# Substitutions in a nanobody against ribosomal protein bS16

The target is bacterial small ribosomal subunit protein bS16: MLKLRLTRLGRKKQPVYRIVAMEALGKRDGKAVAYLGTFNPLFAENQVKVNEEEVLKFLSNGAQPTQTVKSLLVKTGTWAKFEESKRK

The starting nanobody, numbered sequentially rather than by an antibody scheme: DVQLVESGGGLVQPGGSLRLSCAASGRTLSDIHNGWFRQAPGKAREFVVAINRKGKTKDAVSLEGRFTISRDNAKNTVYLQINSLRPEDTAVYYCASGFNLDEDNEDSPPVYIYWGQGTLVTVSS

Folding the sequences together gives this model.
């Protein structure tokens, strides 16, 4: 089972994260299957960048986001598109 | 969605004290990590203090213990107590909250995804 999760990117004291697809049983610093975006929580604007097409592909194939990733996808509007894609 | 609203900022004299409040709606604050950050003019936003779901706190060492976080679960509100105020403490103070980086590891660092609009604290003579 694939999960969509954050991994730490950058040096200590710089909270910059990458959104990745990763096997659920792997360690958090294990090998990512895909790189799906970035999150910079200290930015005033444009904190989240996502590869929306790839994210939607993984979601449609059953990948499970963490609470944090889901919240970020809600912020970008990507989650709403996923929910819409499930109609009929 | 979590909404955070800070209050209690204002003009204070050096050596004084101030308590900031952060009221939350949309989620119970005791279910997530909470923290305070600040941003002085022309500087990057910096960590001040945090409290986890179990009530354990962590503060920035450079602030010399002058900043204390607390949480009132009945009011769904987090507080920042600032003592011995100095002019360098002048900043916009932000309440923030979020989940652990690793959901399955409570000891993993928090990732702050919800932010308030900030409250200004000005310290002047």
């Amino acid at each position: 089972m694939l999960k969509l999760r954050l991994t730490r990117l950058g040096r200590k004291k710089q909270p910059v994260y990458r959104i990745v697809a990763m096997e659920a049983l792997g360690k958090r610093d294990g090998k990512a299957v895909a790189y799906l975006g970035t999150f910079n929580p200290l930015f005033a604007e444009n904190q989240v960048k996502v590869n929306e097409e790839e994210v939607l592909k993984f979601l449609s194939n059953g990948a499970q986001p963490t609470q944090t990733v889901k919240s970020l996808l809600v912020k970008t509007g990507t989650w709403a598109k996923f929910e819409e894609s499930k109609r009929k | 969605d979590v909404q955070l609203v800070e209050s209690g900022g204002g003009l204070v004299q050096p050596g004084g004290s101030l308590r900031l409040s952060c009221a939350a709606s949309g989620r119970t604050l005791s279910d997530i990590h909470n923290g305070w950050f600040r941003q002085a003019p022309g500087k990057a936003r910096e960590f001040v203090v945090a409290i986890n779901r179990k009530g354990k706190t962590k503060d920035a060492v450079s602030l010399e213990g002058r900043f204390t976080i607390s949480r009132d679960n009945a009011k769904n509100t987090v507080y920042l107590q600032i003592n011995s105020l100095r002019p360098e403490d002048t900043a916009v103070y932000y309440c923030a909250s979020g989940f652990n980086l690793d959901e399955d590891n409570e000891d993993s660092p928090p990732v702050y995804i919800y932010w308030g609009q900030g409250t200004l604290v000005t310290v002047s003579s």

All structures and binding effects described here come from a prediction model and should be read as plausible estimates, since none was measured.

## CDR3 and the target surface from L6 to K75

Step 1 introduces R27F+L101A into the starting nanobody, which is the first template, or best design so far. Binder R27, in CDR1, grazes target Q67, while L101, in CDR3, packs against target L6 and Y17. The result is a large predicted loss, and the template is kept. No reliable pose emerges. Alanine may be too short to cover the hydrophobic patch, although R27F could also contribute.

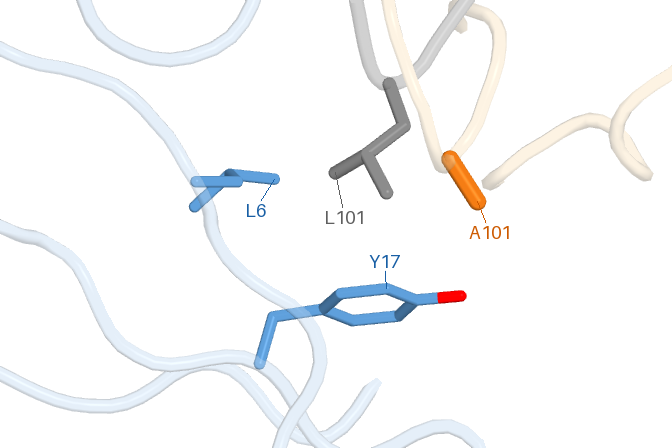
L101A beside target L6 and Y17, with the old side chain gray, the new one orange and target residues blue. Dashes in these pictures mark polar contacts in a single prediction; the discussion ignores those that don't recur across predictions.

Step 2 makes I113V. The isoleucine lies against target F39, T68 and L72, and its backbone hydrogen-bonds to target K75. Predicted affinity rises, and the variant becomes the template. Valine gives up T68 but keeps the other contacts, so a smaller branched side chain may simply fit more comfortably.

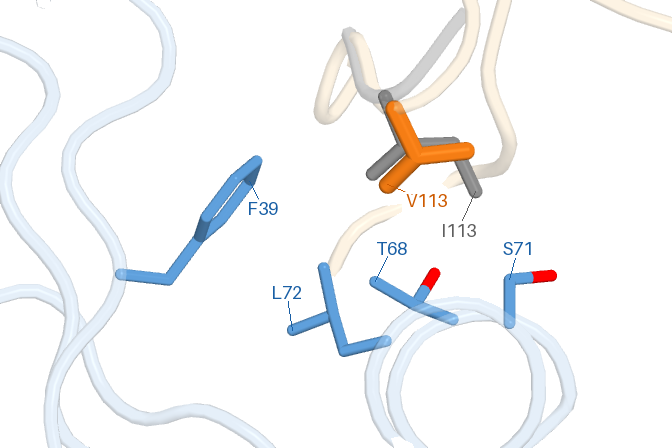
I113V with target F39, T68, S71 and L72.

Step 3 combines F99W+N100G+Y114F. Binder F99 rests on target Q67 and T68, N100 brushes T68, and Y114 both packs against and hydrogen-bonds to target S71. The combination is predicted to stabilize the complex and is carried forward. W99 and G100 touch the same partners as before, F114 keeps only the packing, and binder E103 gains hydrogen bonds to the side chain and backbone of T68. The loop may settle more closely, but no single substitution can be credited.

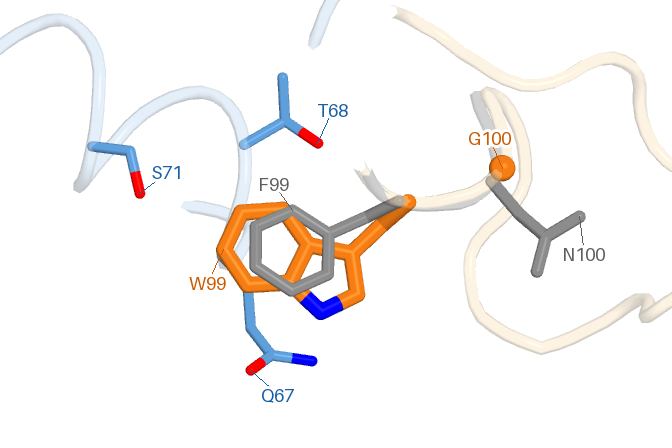
F99W and N100G with target Q67, T68 and S71.

## The polar patch at target T66 to T68

Step 4 tests G100R+E103Q+F114M. Binder G100 lightly touches target T68, and F114 rests on S71. E103 packs against target T66 and Q67, hydrogen-bonding to the backbones of Q67 and T68 and the T68 side chain. Predicted affinity falls sharply, so the template stands. R100 and M114 make no stable contact and Q103 only grazes Q67, although W99 gains a hydrogen bond to Q67. A neutral amide probably substitutes poorly for a carboxylate at the start of a helix, where backbone NH groups lie exposed.

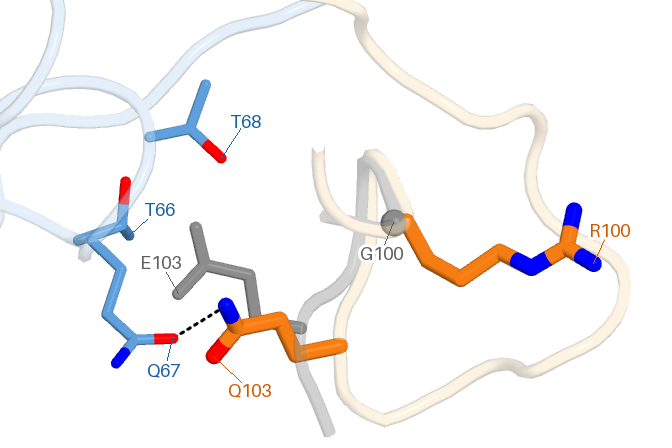
E103Q and G100R with target T66, Q67 and T68.

In step 5, E103D+F114W alters the glutamate bonded to target Q67 and T68 and the ring on S71. The pair is predicted to be tolerated, with no clear gain, and is not adopted. D103 keeps its packing and the Q67 bond but loses those to T68, while W114 still rests on S71. New hydrogen bonds join binder W99 to S71 and the G100 backbone to T68, and binder D102 forms a salt bridge with target R5. Gains and losses may roughly cancel.

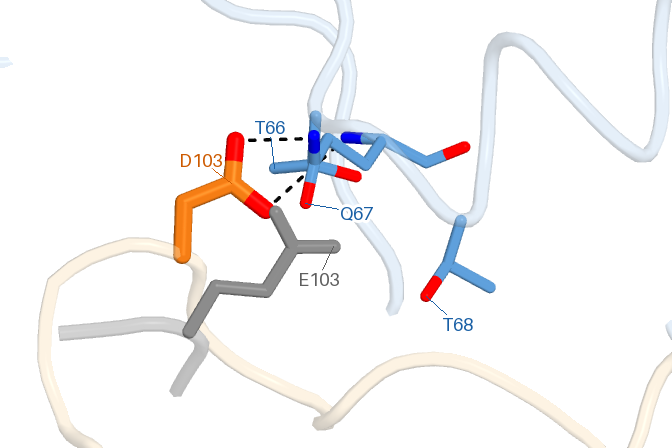
E103D with target T66, Q67 and T68.

## The hydrophobic patch around target L6 and Y17

Step 6 makes L101K+V111L+Y112H. Binder L101 and V111 share target L6 and Y17, V111 also reaches F39 and T68, and Y112 skims target F39 and P41. The variant ranks far lower and is dropped. With no dependable pose to inspect, a charge on a nonpolar surface and crowding at position 111 are both possible causes.

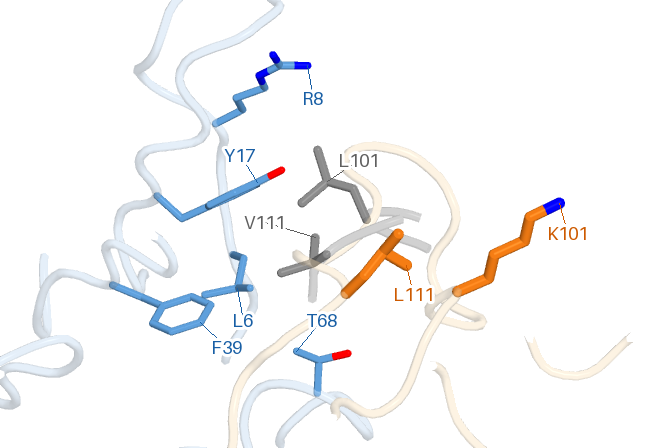
V111L and L101K with target L6, R8, Y17, F39 and T68.

Step 7, R27E+G100H+L101T, changes the binder residues that graze target Q67 and T68, along with the leucine on L6 and Y17. It is predicted to be severely damaging, and the template remains. E27 has no lasting contact, H100 only brushes T68, and T101 just reaches Y17. Binder E103 also loses its bonds to T68, suggesting a disturbance that spreads along the loop.

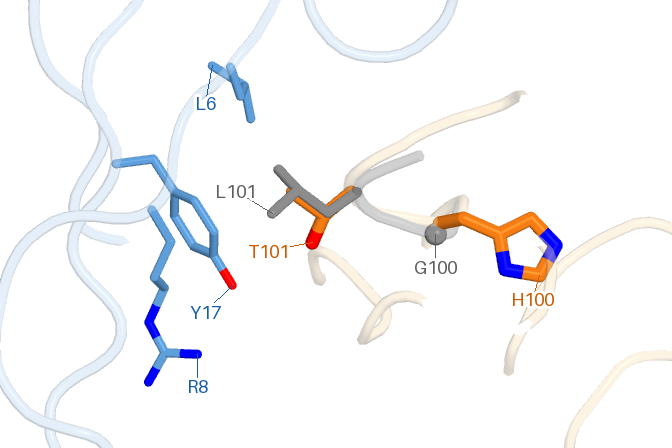
L101T and G100H near target L6, R8 and Y17.

Step 8 makes L101D alone, replacing the leucine that covers target L6 and Y17. This brings a predicted loss and is set aside. Aspartate leaves both partners and makes only glancing contact with target R5. A nearby positive charge apparently cannot repay the lost hydrophobic packing.

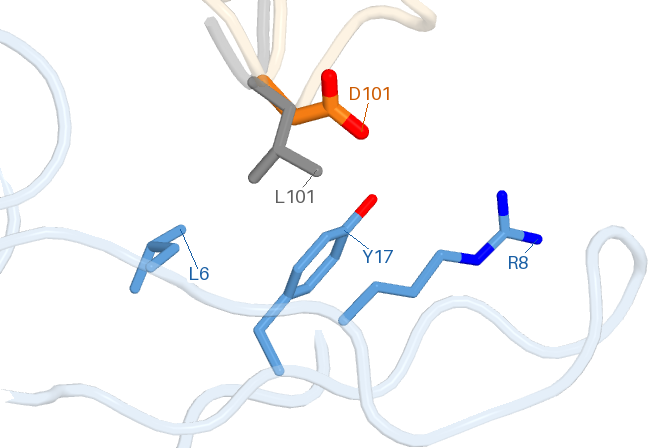
L101D with target L6, R8 and Y17.

## The aromatic side chains and their surroundings

Step 9 pairs W99Y+F114W, exchanging the rings that lie on target Q67 and T68 and on S71, respectively. The variant ranks lower and is not kept. Y99 packs against and hydrogen-bonds to Q67 but no longer covers T68, while W114 stays on S71. Since F114W was also in the neutral step 5, the tyrosine is the likelier cause.

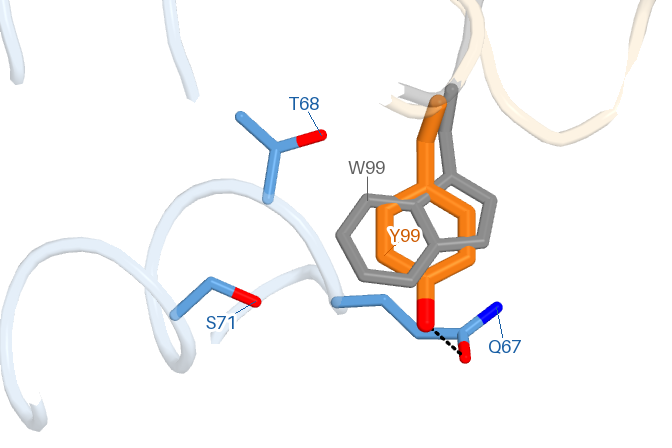
W99Y with target Q67, T68 and S71.

Step 10 applies E103A+Y112F+F114H. The original residues provide the bonds to target Q67 and T68, a light touch on F39 and P41, and packing on S71. The substitutions are predicted to destabilize the complex greatly and are discarded. No pose is trustworthy, but alanine cannot make the glutamate's hydrogen bonds, which may explain part of the loss.

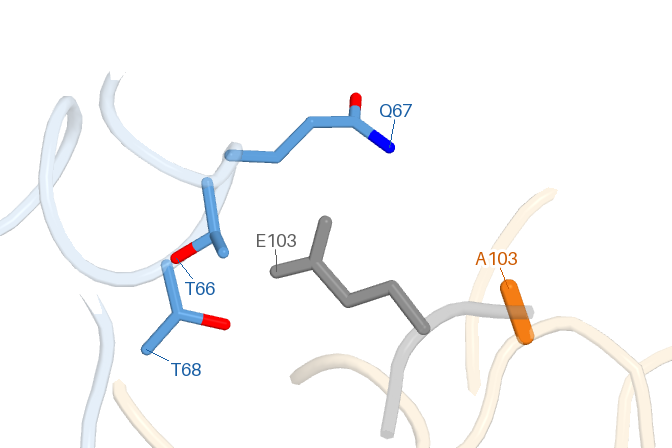
E103A laid onto the template's pose, with target T66, Q67 and T68.

## CDR1, CDR2 and the CDR3 contact surface

Step 11 makes K54S in CDR2, where the lysine has no consistent target contact. Predicted affinity is essentially unchanged, and the template keeps K54. Serine also stays clear of the target, as expected for a position outside the interface.

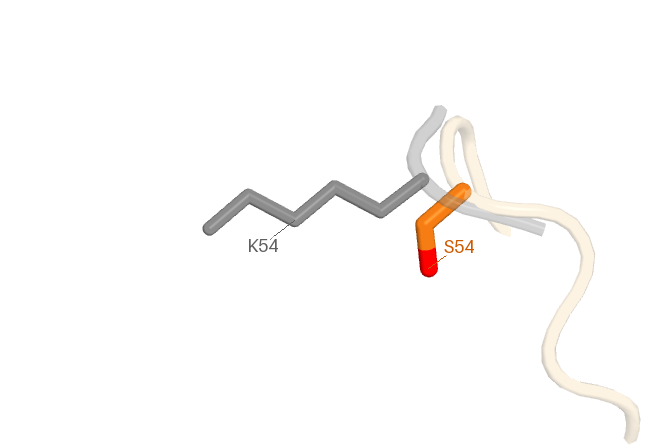
K54S, with no target residue close enough to draw.

Step 12 combines R27L+W99Y+V111F. Binder R27 grazes target Q67, W99 covers Q67 and T68, and V111 sits among L6, Y17, F39 and T68. A large predicted loss rules the variant out. Its pose is uncertain, but phenylalanine may be too bulky for the valine's site, adding to any cost of W99Y.

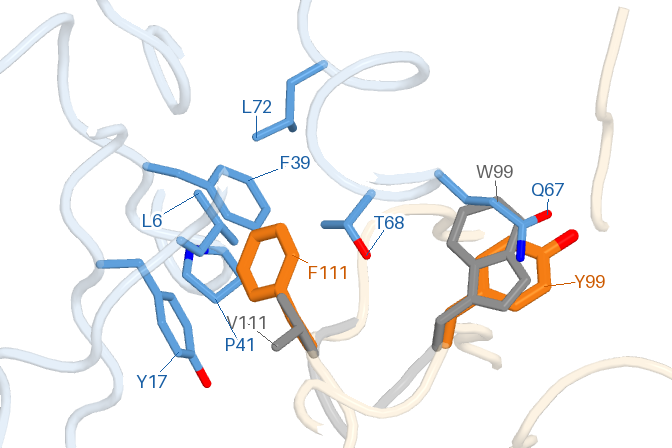
V111F and W99Y laid onto the template's pose, with target L6, Y17, F39, P41, Q67, T68 and L72.

Step 13 isolates E103D, shortening the side chain bonded to target Q67 and T68. Predicted affinity falls, so glutamate stays. As in step 5, aspartate loses the T68 bonds, while binder G100 bonds to T68 and D102 pairs with target R5. The glutamate's reach therefore appears to matter as well as its charge, and F114W may have offset the loss in that earlier step.

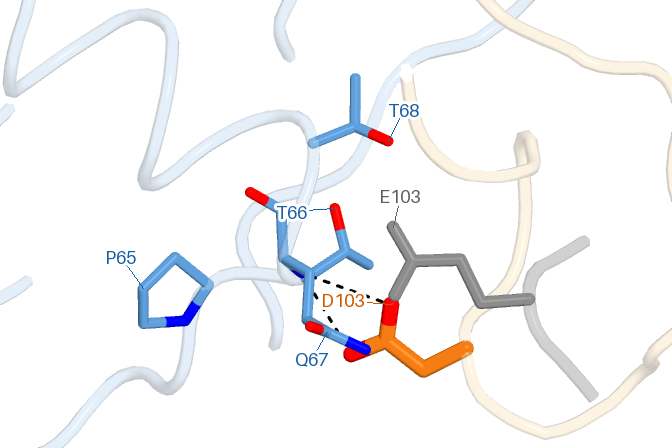
E103D with target P65, T66, Q67 and T68.

In step 14, L101F+F114G replaces the leucine on target L6 and Y17 and the ring on S71. The pair is predicted to be very damaging and is left behind. No convincing pose results. Phenylalanine may fit poorly despite being hydrophobic, or glycine may remove needed packing and loosen the loop.

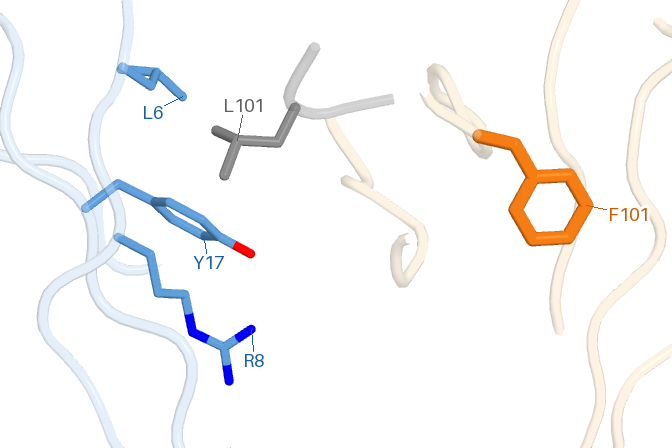
L101F laid onto the template's pose, with target L6, R8 and Y17.

Step 15 makes L29I+Y112W. Binder L29, in CDR1, has no regular target contact, and Y112 only skims target F39 and P41. The pair is predicted to be advantageous and becomes the template. I29 remains out of contact and W112 touches the same residues just as lightly, so the contacts do not explain the gain.

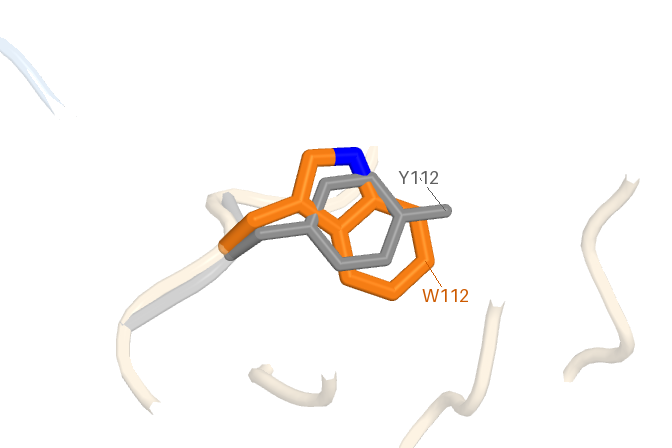
Y112W, with no target residue close enough to draw.

Step 16 tests V111L+W112L. The valine packs among target L6, Y17, F39 and T68, and the tryptophan brushes F39 and P41. The variant ranks far lower, leaving the template in place, and has no credible pose. Every enlargement of V111 has accompanied a large predicted loss, suggesting a tight site, though none was tested alone.

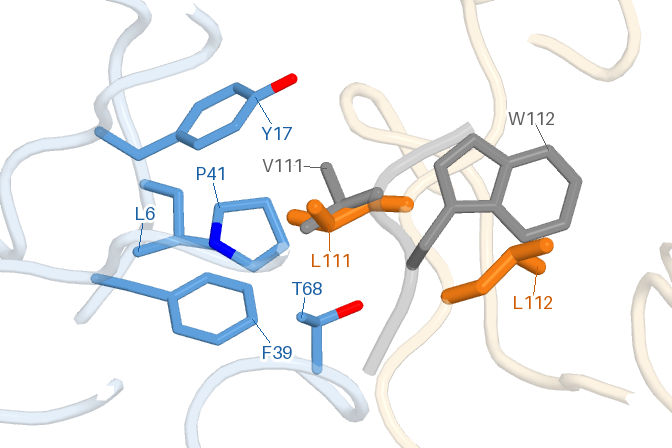
V111L and W112L with target L6, Y17, F39, P41 and T68.

## The assembled interface

The best design, from step 15, carries L29I+F99W+N100G+Y112W+I113V+Y114F. It ranks far higher than the starting nanobody, and its interface is predicted with confidence.

Its sequence is: DVQLVESGGGLVQPGGSLRLSCAASGRTISDIHNGWFRQAPGKAREFVVAINRKGKTKDAVSLEGRFTISRDNAKNTVYLQINSLRPEDTAVYYCASGWGLDEDNEDSPPVWVFWGQGTLVTVSS

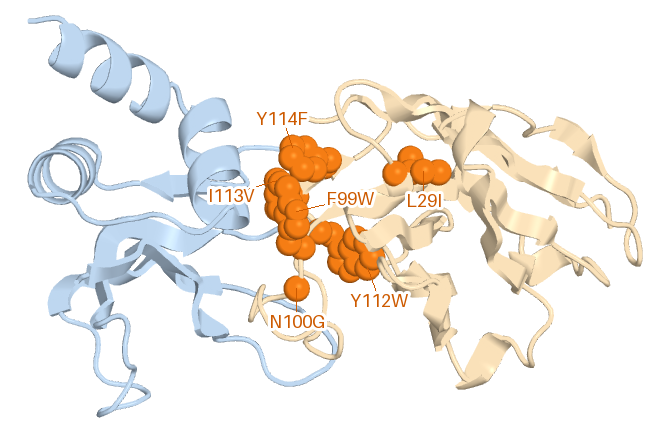
The final complex, with the target pale blue, the binder pale orange and side chains that differ from the start as orange spheres.

The predictions favor a binder whose CDR3 covers the target's L6, Y17 and F39 patch with modest aliphatic side chains, leucine at 101 and valine at 111. They favor glutamate at 103, long enough to hydrogen-bond to both target Q67 and T68. Aromatic rings suit the neighboring helix, with W99 on Q67 and T68 and F114 on S71. Valine is preferred to isoleucine at 113, where the backbone bond to target K75 persists, although its side-chain packing is no longer evident in the final model.

The binder's framework completes the interface: F37 and W115 pack against target L42, and W115 hydrogen-bonds to the backbone of target P41. Binder G100, W112 and I29 belong to favorable combinations, but their individual value is unknown.

The clearest changes to avoid, each predicted to be damaging alone, are aspartate at 101 and a shortened acid at 103. Evidence from combined substitutions also argues against other replacements of L101, a neutral residue at 103, bulk at 111, tyrosine at 99 and loss of the ring at 114.